# A nanobody against a cyanobacterial nucleotidyl transferase domain

The target was a polymerase nucleotidyl transferase domain-containing protein from Cyanobacteriota: MIPFSQIQAFSQQIAERFEPERIILFGSYACGEPNKNSDVDLLVILPFEELPVHKAIEIRQRVPATFPLDLIARTPEQIQQRLEMGDFFIQDILNNGQVLYEAHHSRMD

The starting binder was this nanobody, numbered sequentially along its chain: QVQLVESGGGLVQAEGSLRLSCLVSGDYFDVESMGWYRQAPGKQREFVARIYYDDDTNYADSVRGRFTISKDNSKKTLYLQMGSLQPEDTAVYYCRLLWDGIYWGQGTQVTVSS

Backbone model:
Amino acid sequence: MIPFSQIQAFSQQIAERFEPERIILFGSYACGEPNKNSDVDLLVILPFEELPVHKAIEIRQRVPATFPLDLIARTPEQIQQRLEMGDFFIQDILNNGQVLYEAHHSRMD
Amino acid sequence: QVQLVESGGGLVQAEGSLRLSCLVSGDYFDVESMGWYRQAPGKQREFVARIYYDDDTNYADSVRGRFTISKDNSKKTLYLQMGSLQPEDTAVYYCRLLWDGIYWGQGTQVTVSS
């Protein structure tokens, strides 16, 4: 399995480059029983105007991972909209995920 | 809604090859990643391979060099070309799609005899 310290360092590199509101680890590494073949699942919450898939590509290209990674990018507004719709996927990440990074001023504006 | 249907599993002798297909149907856009996972009896489901929206790929170490993931967006199909198969590759193989949630197929059985 990938050491948690390596996952944390990776998230810090994203935070330095993109200044997100939050980075949340989900999936087997957050709340399951990961093995050496498990992937790392990250949700990066930050403001952007591109399509989410394009932002995710940008993040992966500027902060390359050395381990299997599945990363999604969402704006705070997208997160709020999905929560209002009762989206179990987003709700599960927010409730059971492990916050790796959180900005001091998220959602203060 | 999104549905995933795997096909192409079966019985094959060791060192053989199989190609799995996953047909994606439903109302979806800009799929962020698609992948293959597998679960052997009595074991946890494990990652096999992933392909991203930009065609970048990842593989589990146990399959690197033997398996190839690919996709054909015009056919809405994800593929897994499996070569040099060994008995330890025996499992149910699942297609997974990440978009506005995680979607799973029902799986296709691959059995590799020695």

The site centered on a target strand carrying Asp70 and Ile72, with Asp39 and Asp41 nearby. Around it lay a helix bearing Val53, Ile57 and Arg60, and a patch around Phe89. Every structure and binding effect described here comes from computation, not experiment.

## The central strand and neighboring helix

We began with F29S and E32N in CDR1, a pair computed to be favorable. Binder position 29 had no steady contact either way. Glu32 had touched target Val53 and Ile72 and formed a salt bridge with Arg74. Asn32 kept only Ile72 of these, but hydrogen-bonded to target Asp70 and the Leu71 backbone. A neutral amide probably suited this acidic strand. Both swaps entered the running best.

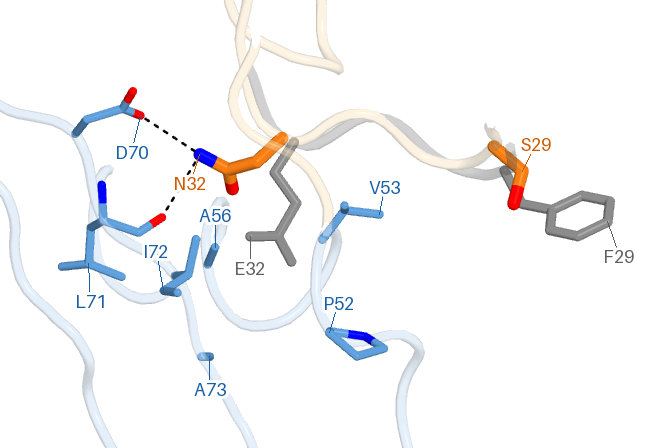
E32N and F29S near target Asp70, Leu71 and Ile72, with old side chains gray, new ones orange and target residues blue. The close-ups each come from a single predicted structure, whose polar contacts are dashed; the text goes by what most predictions agree on, which may be fewer bonds.

Step two, D54N in CDR2 with L98A in CDR3, was computed to be unfavorable. Binder Asn54 still touched target Ile57 but lacked the charge to pair with Arg60. Ala98 only grazed target Asp70, where leucine had covered both Asp70 and Ile72. Binder Arg50 also lost its salt bridge to that aspartate.

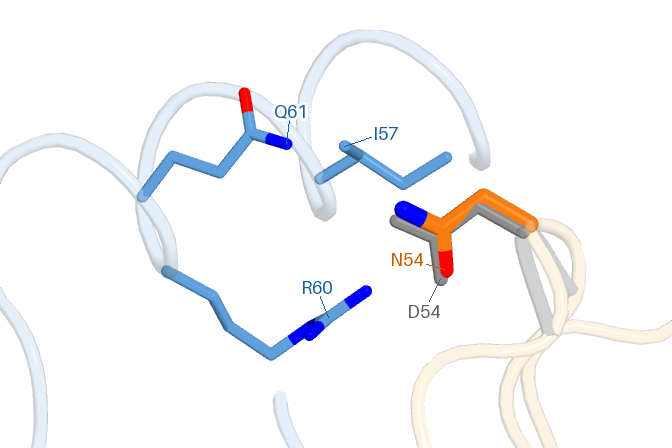
D54N beside target Ile57, Arg60 and Gln61.

For D56R with I102F, the computed effect was strongly unfavorable. Binder Asp56 had paired with target Arg60; arginine there found no steady partner, plausibly because like charges repel. In CDR3, Phe102 kept the contact with target Phe89 and added Phe26, without rescuing the pair.

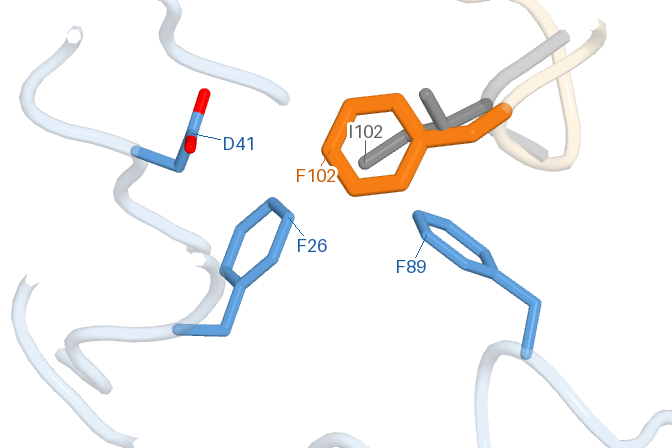
I102F near target Phe26, Asp41 and Phe89.

Next came Y53W and R96Y, computed to be very unfavorable. No reliable binding arrangement emerged. Binder Tyr53 had rested on target Val53 and Ile57, while Arg96 in CDR3 had bridged target Asp39, Asp41 and Asp70. Removing that positive charge was a plausible cause, though tryptophan's bulk could also have mattered.

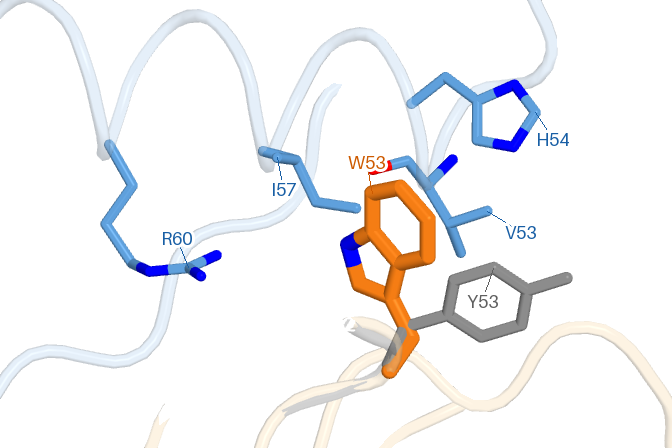
Y53W laid onto the earlier design's pose, beside target Val53, His54, Ile57 and Arg60.

## The rim of the site

D54V and D100N were computed to be highly unfavorable, and the binder's placement became uncertain. Each swap removed an acid that had paired with a target arginine: Asp54 with Arg60, and Asp100 with Arg82.

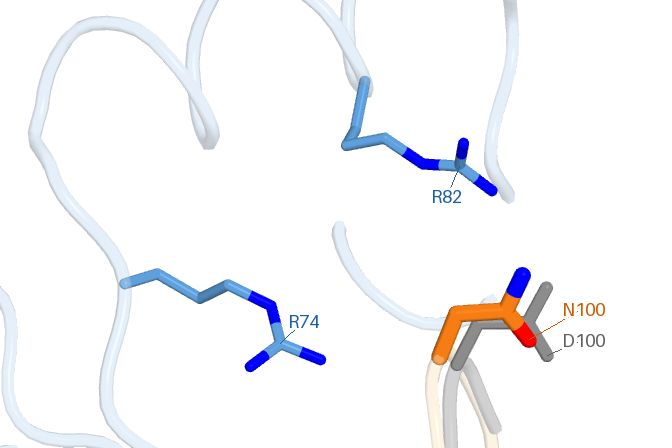
D100N near target Arg74 and Arg82.

Combining R96V with D100Y was computed to be sharply unfavorable. With no trustworthy pose, we knew only what had been removed: the binder's salt bridges to the target's aspartate cluster and to Arg82. Both replacements of Arg96 had now accompanied an uncertain complex.

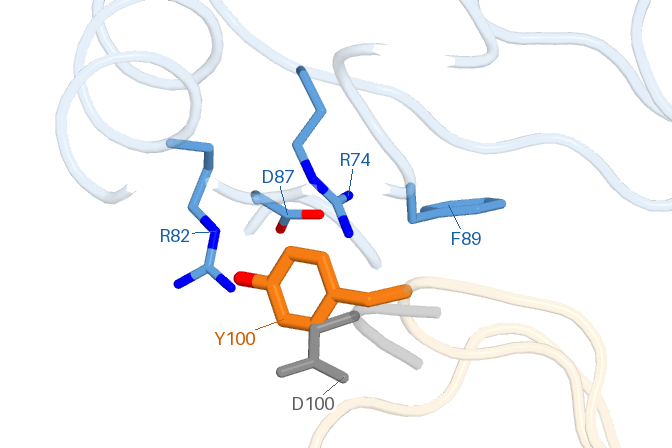
D100Y among target Arg74, Arg82, Asp87 and Phe89.

Step seven paired D30F with W99K and was computed to be favorable. Binder Asp30 had touched target Val53; Phe30 reached Leu51 too, offering a nonpolar ring to nonpolar neighbors. Lys99 kept tryptophan's hydrogen bond to target Arg74, which came from the binder's backbone. Both swaps joined the running best, even though binder Asp100 lost its bridge to target Arg82.

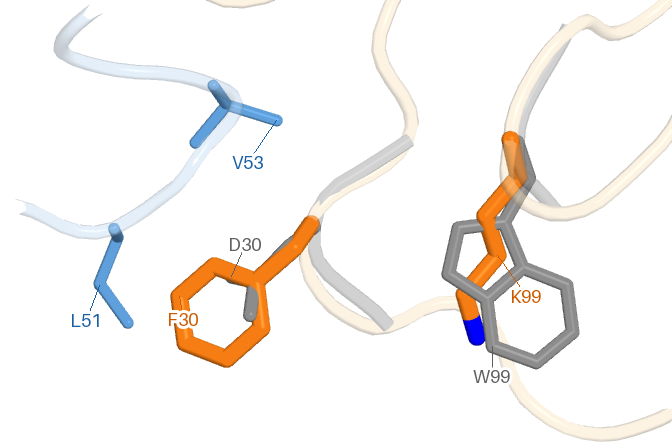
D30F and W99K, with target Leu51 and Val53.

The computed result for S33N with L98F was heavily unfavorable, with no dependable pose. Binder Ser33 had hydrogen-bonded to target Asp70, and Leu98 had lain against Asp70 and Ile72. Two larger side chains may have crowded the strand.

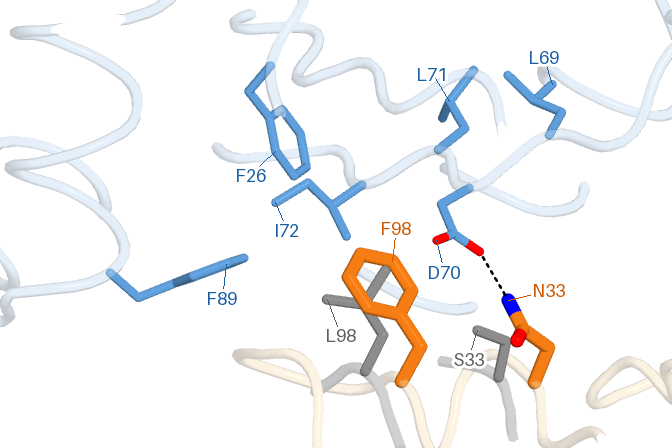
L98F and S33N around target Phe26, Asp70, Ile72 and Phe89.

D56P with D100Y was computed to be unfavorable. Binder position 100 only brushed the target, before and after. Pro56, however, gave up the salt bridge to target Arg60, and binder Tyr53 slipped off target Ile57, making CDR2 the likelier source of the cost.

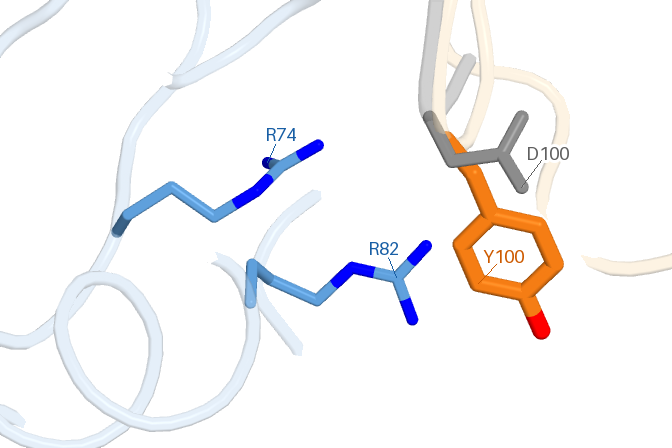
D100Y beside target Arg74 and Arg82.

Step ten, Y53D with G101R, was also computed to be unfavorable. Binder Arg101 settled against target Phe89, which glycine had hardly reached. But Asp53 kept only target Val53, losing Ile57, and binder Phe30 and Asn32 each lost a packing contact. A short acid seemed a poor cover for this hydrophobic helix face.

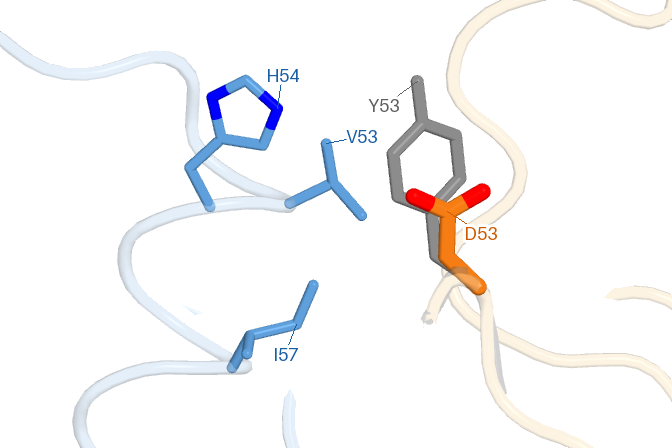
Y53D against target Val53, His54 and Ile57.

## The strand edge and the aromatic patch

N32I and Y52L together were computed to be very unfavorable, leaving the pose unresolved. Binder Asn32 had hydrogen-bonded to target Asp70 and the Leu71 backbone; Tyr52 had bonded to the Leu69 backbone and leaned on Arg60. Neither hydrocarbon side chain could supply such hydrogen bonds.

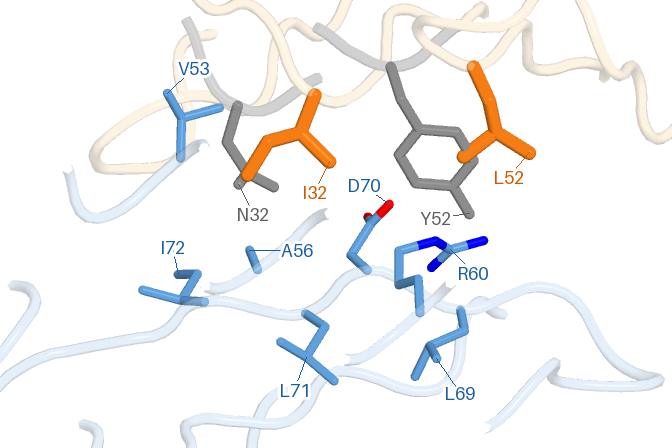
N32I and Y52L near target Arg60, Leu69, Asp70 and Leu71.

With N32S and I102V, the computed change was strongly unfavorable. Binder Val102 still met target Phe89, but Ser32 lost both of asparagine's hydrogen bonds and barely reached Ile72. Polarity alone apparently fell short without the amide's reach.

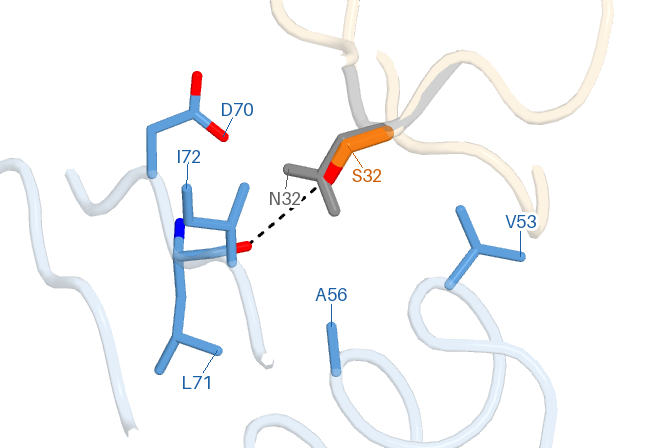
N32S near target Asp70, Leu71 and Ile72.

L98M with G101N was computed to be favorable. Binder Met98 kept leucine's contacts with target Asp70 and Ile72 and extended to Phe26, perhaps helped by its flexible, unbranched chain. Asn101 lay against target Phe89, which glycine had only skimmed. Both swaps were carried into the running best, their separate contributions unknown.

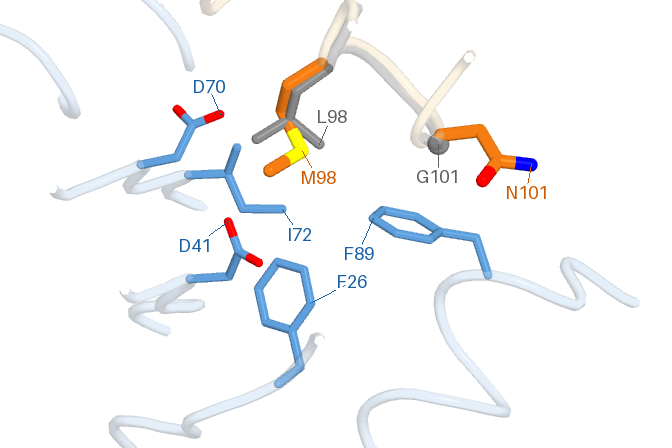
L98M and G101N among target Phe26, Asp70, Ile72 and Phe89.

Step fourteen, F30D with M98N, was computed to be deeply unfavorable. Binder Asp30 scarcely touched target Leu51 and Val53, where the ring had sat. Asn98 traded methionine's packing on target Phe26, Asp70 and Ile72 for a hydrogen bond to Asp70, which seemingly could not offset the lost nonpolar contact.

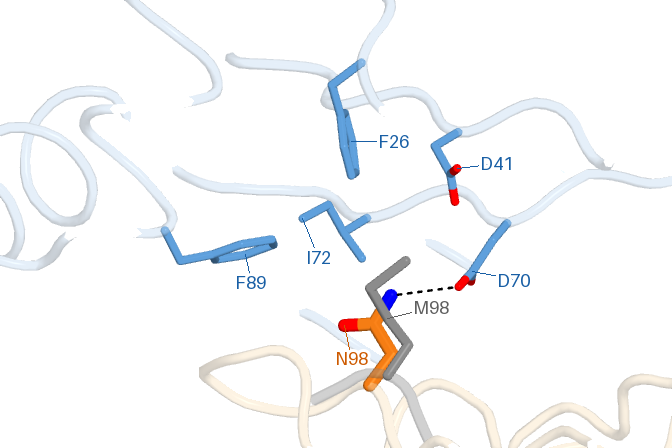
M98N near target Phe26, Asp70 and Ile72.

## CDR2 and CDR3 along the strand

For R50H with N58V, both in CDR2, the computed outcome was severely unfavorable, and no convincing complex formed. Binder Asn58 had been peripheral, but Arg50 had bridged target Asp39 and Asp70 and hydrogen-bonded to the Leu69 backbone. Histidine, shorter and mostly neutral, probably could not do that work.

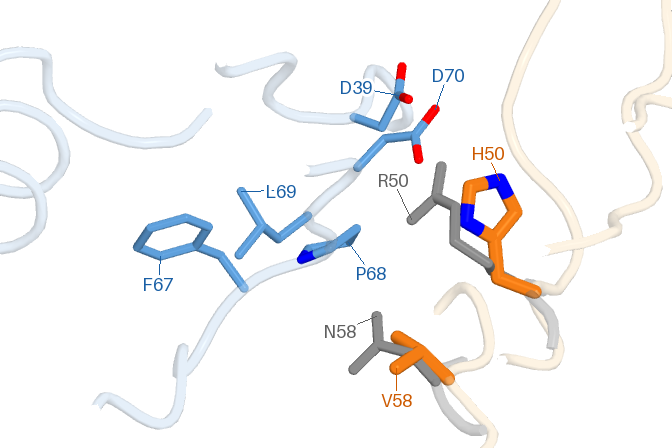
R50H and N58V near target Asp39, Pro68, Leu69 and Asp70.

Y52F and I102P were computed to be very unfavorable, again without a credible pose. Binder Phe52 lacked the hydroxyl that could bond to the target's Leu69 backbone. Proline replaced an isoleucine that had touched target Phe89, and might have distorted CDR3. Either could have been responsible.

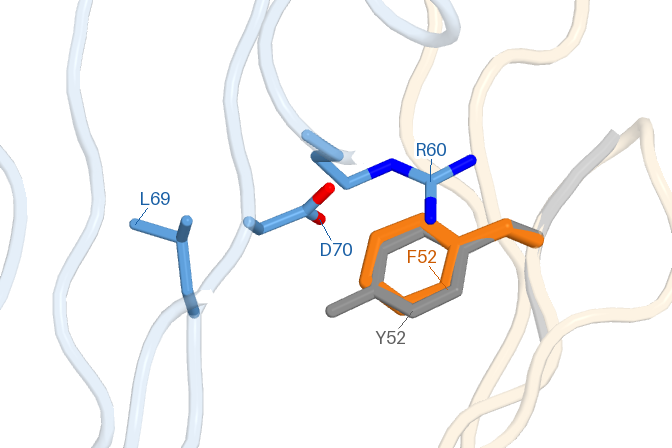
Y52F laid onto the earlier design's pose, near target Arg60, Leu69 and Asp70.

Restoring two starting residues, through K99W and N101G, was computed to be unfavorable. Binder position 99 kept its backbone bond to target Arg74, while Gly101 largely withdrew from Phe89. That suggested some value in a side chain at 101, though the swaps were not separated.

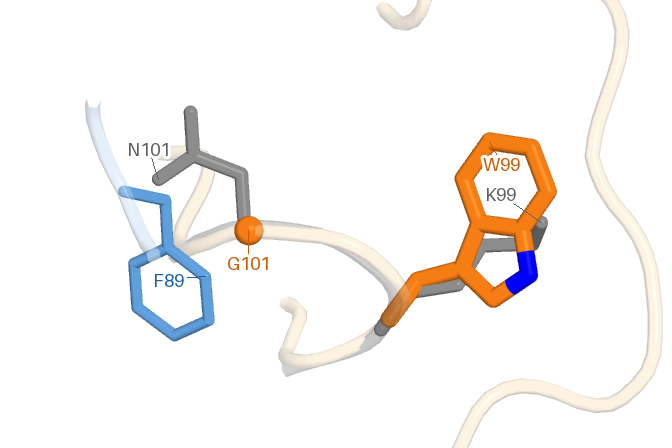
K99W and N101G, with target Phe89.

N58L with I102V was computed to be unfavorable. Binder Leu58 made firmer contact with target Pro68 than asparagine had, and Val102 stayed on Phe89, while framework Phe47 lost its contact with target Asp39. These small shifts did not clearly explain the result.

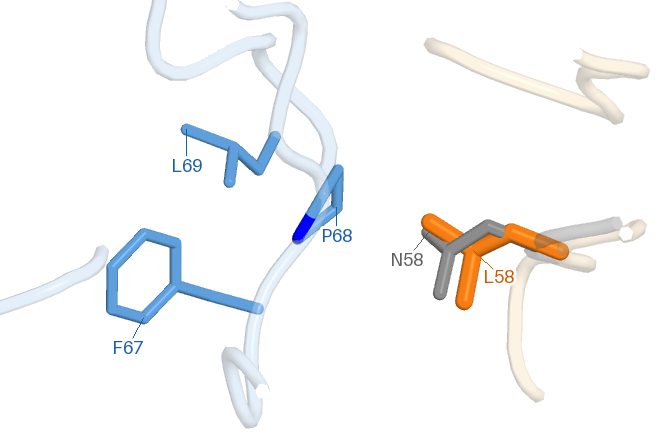
N58L beside target Phe67, Pro68 and Leu69.

## What the target wants

The best design overall carried F29S, D30F, E32N, L98M, W99K and G101N, and was computed to be far more favorable than the start, with a confidently predicted interface.

Its sequence was: QVQLVESGGGLVQAEGSLRLSCLVSGDYSFVNSMGWYRQAPGKQREFVARIYYDDDTNYADSVRGRFTISKDNSKKTLYLQMGSLQPEDTAVYYCRLMKDNIYWGQGTQVTVSS

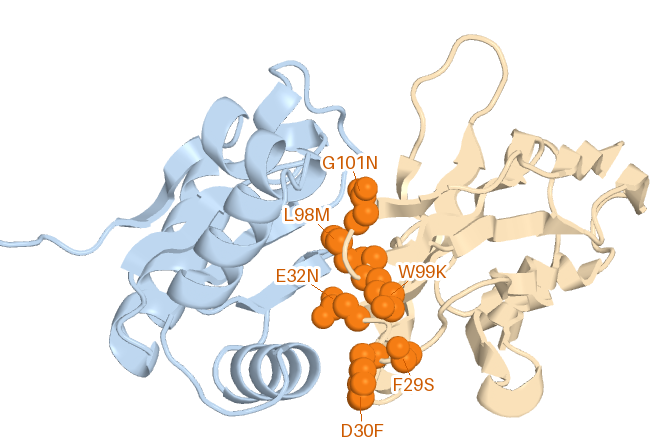
The final complex, with the target pale blue, the binder pale orange and side chains differing from the start as orange spheres.

Because swaps came in pairs, these preferences are inferences. The predictions favor binder arginines at 50 and 96 against the target's aspartate cluster, and aspartates at 54 and 56 facing target Arg60. Along the target's Leu69 to Leu71 stretch, they favor hydrogen bonds from binder Asn32, Ser33 and Tyr52.

Around that polar center, they favor nonpolar cover: binder Phe30 on target Leu51 and Val53, Tyr53 on Val53 and Ile57, and a flexible Met98 reaching Phe26 and Ile72. Binder Asn101 and Ile102 covered target Phe89, while framework residues 44 to 47 met the target loop from Asn35 to Asp39.

The predictions argue against removing those paired charges, placing a positive residue opposite target Arg60, stripping hydrogen-bonding groups from the strand edge, or putting a small, polar or bulky aromatic residue at binder position 98.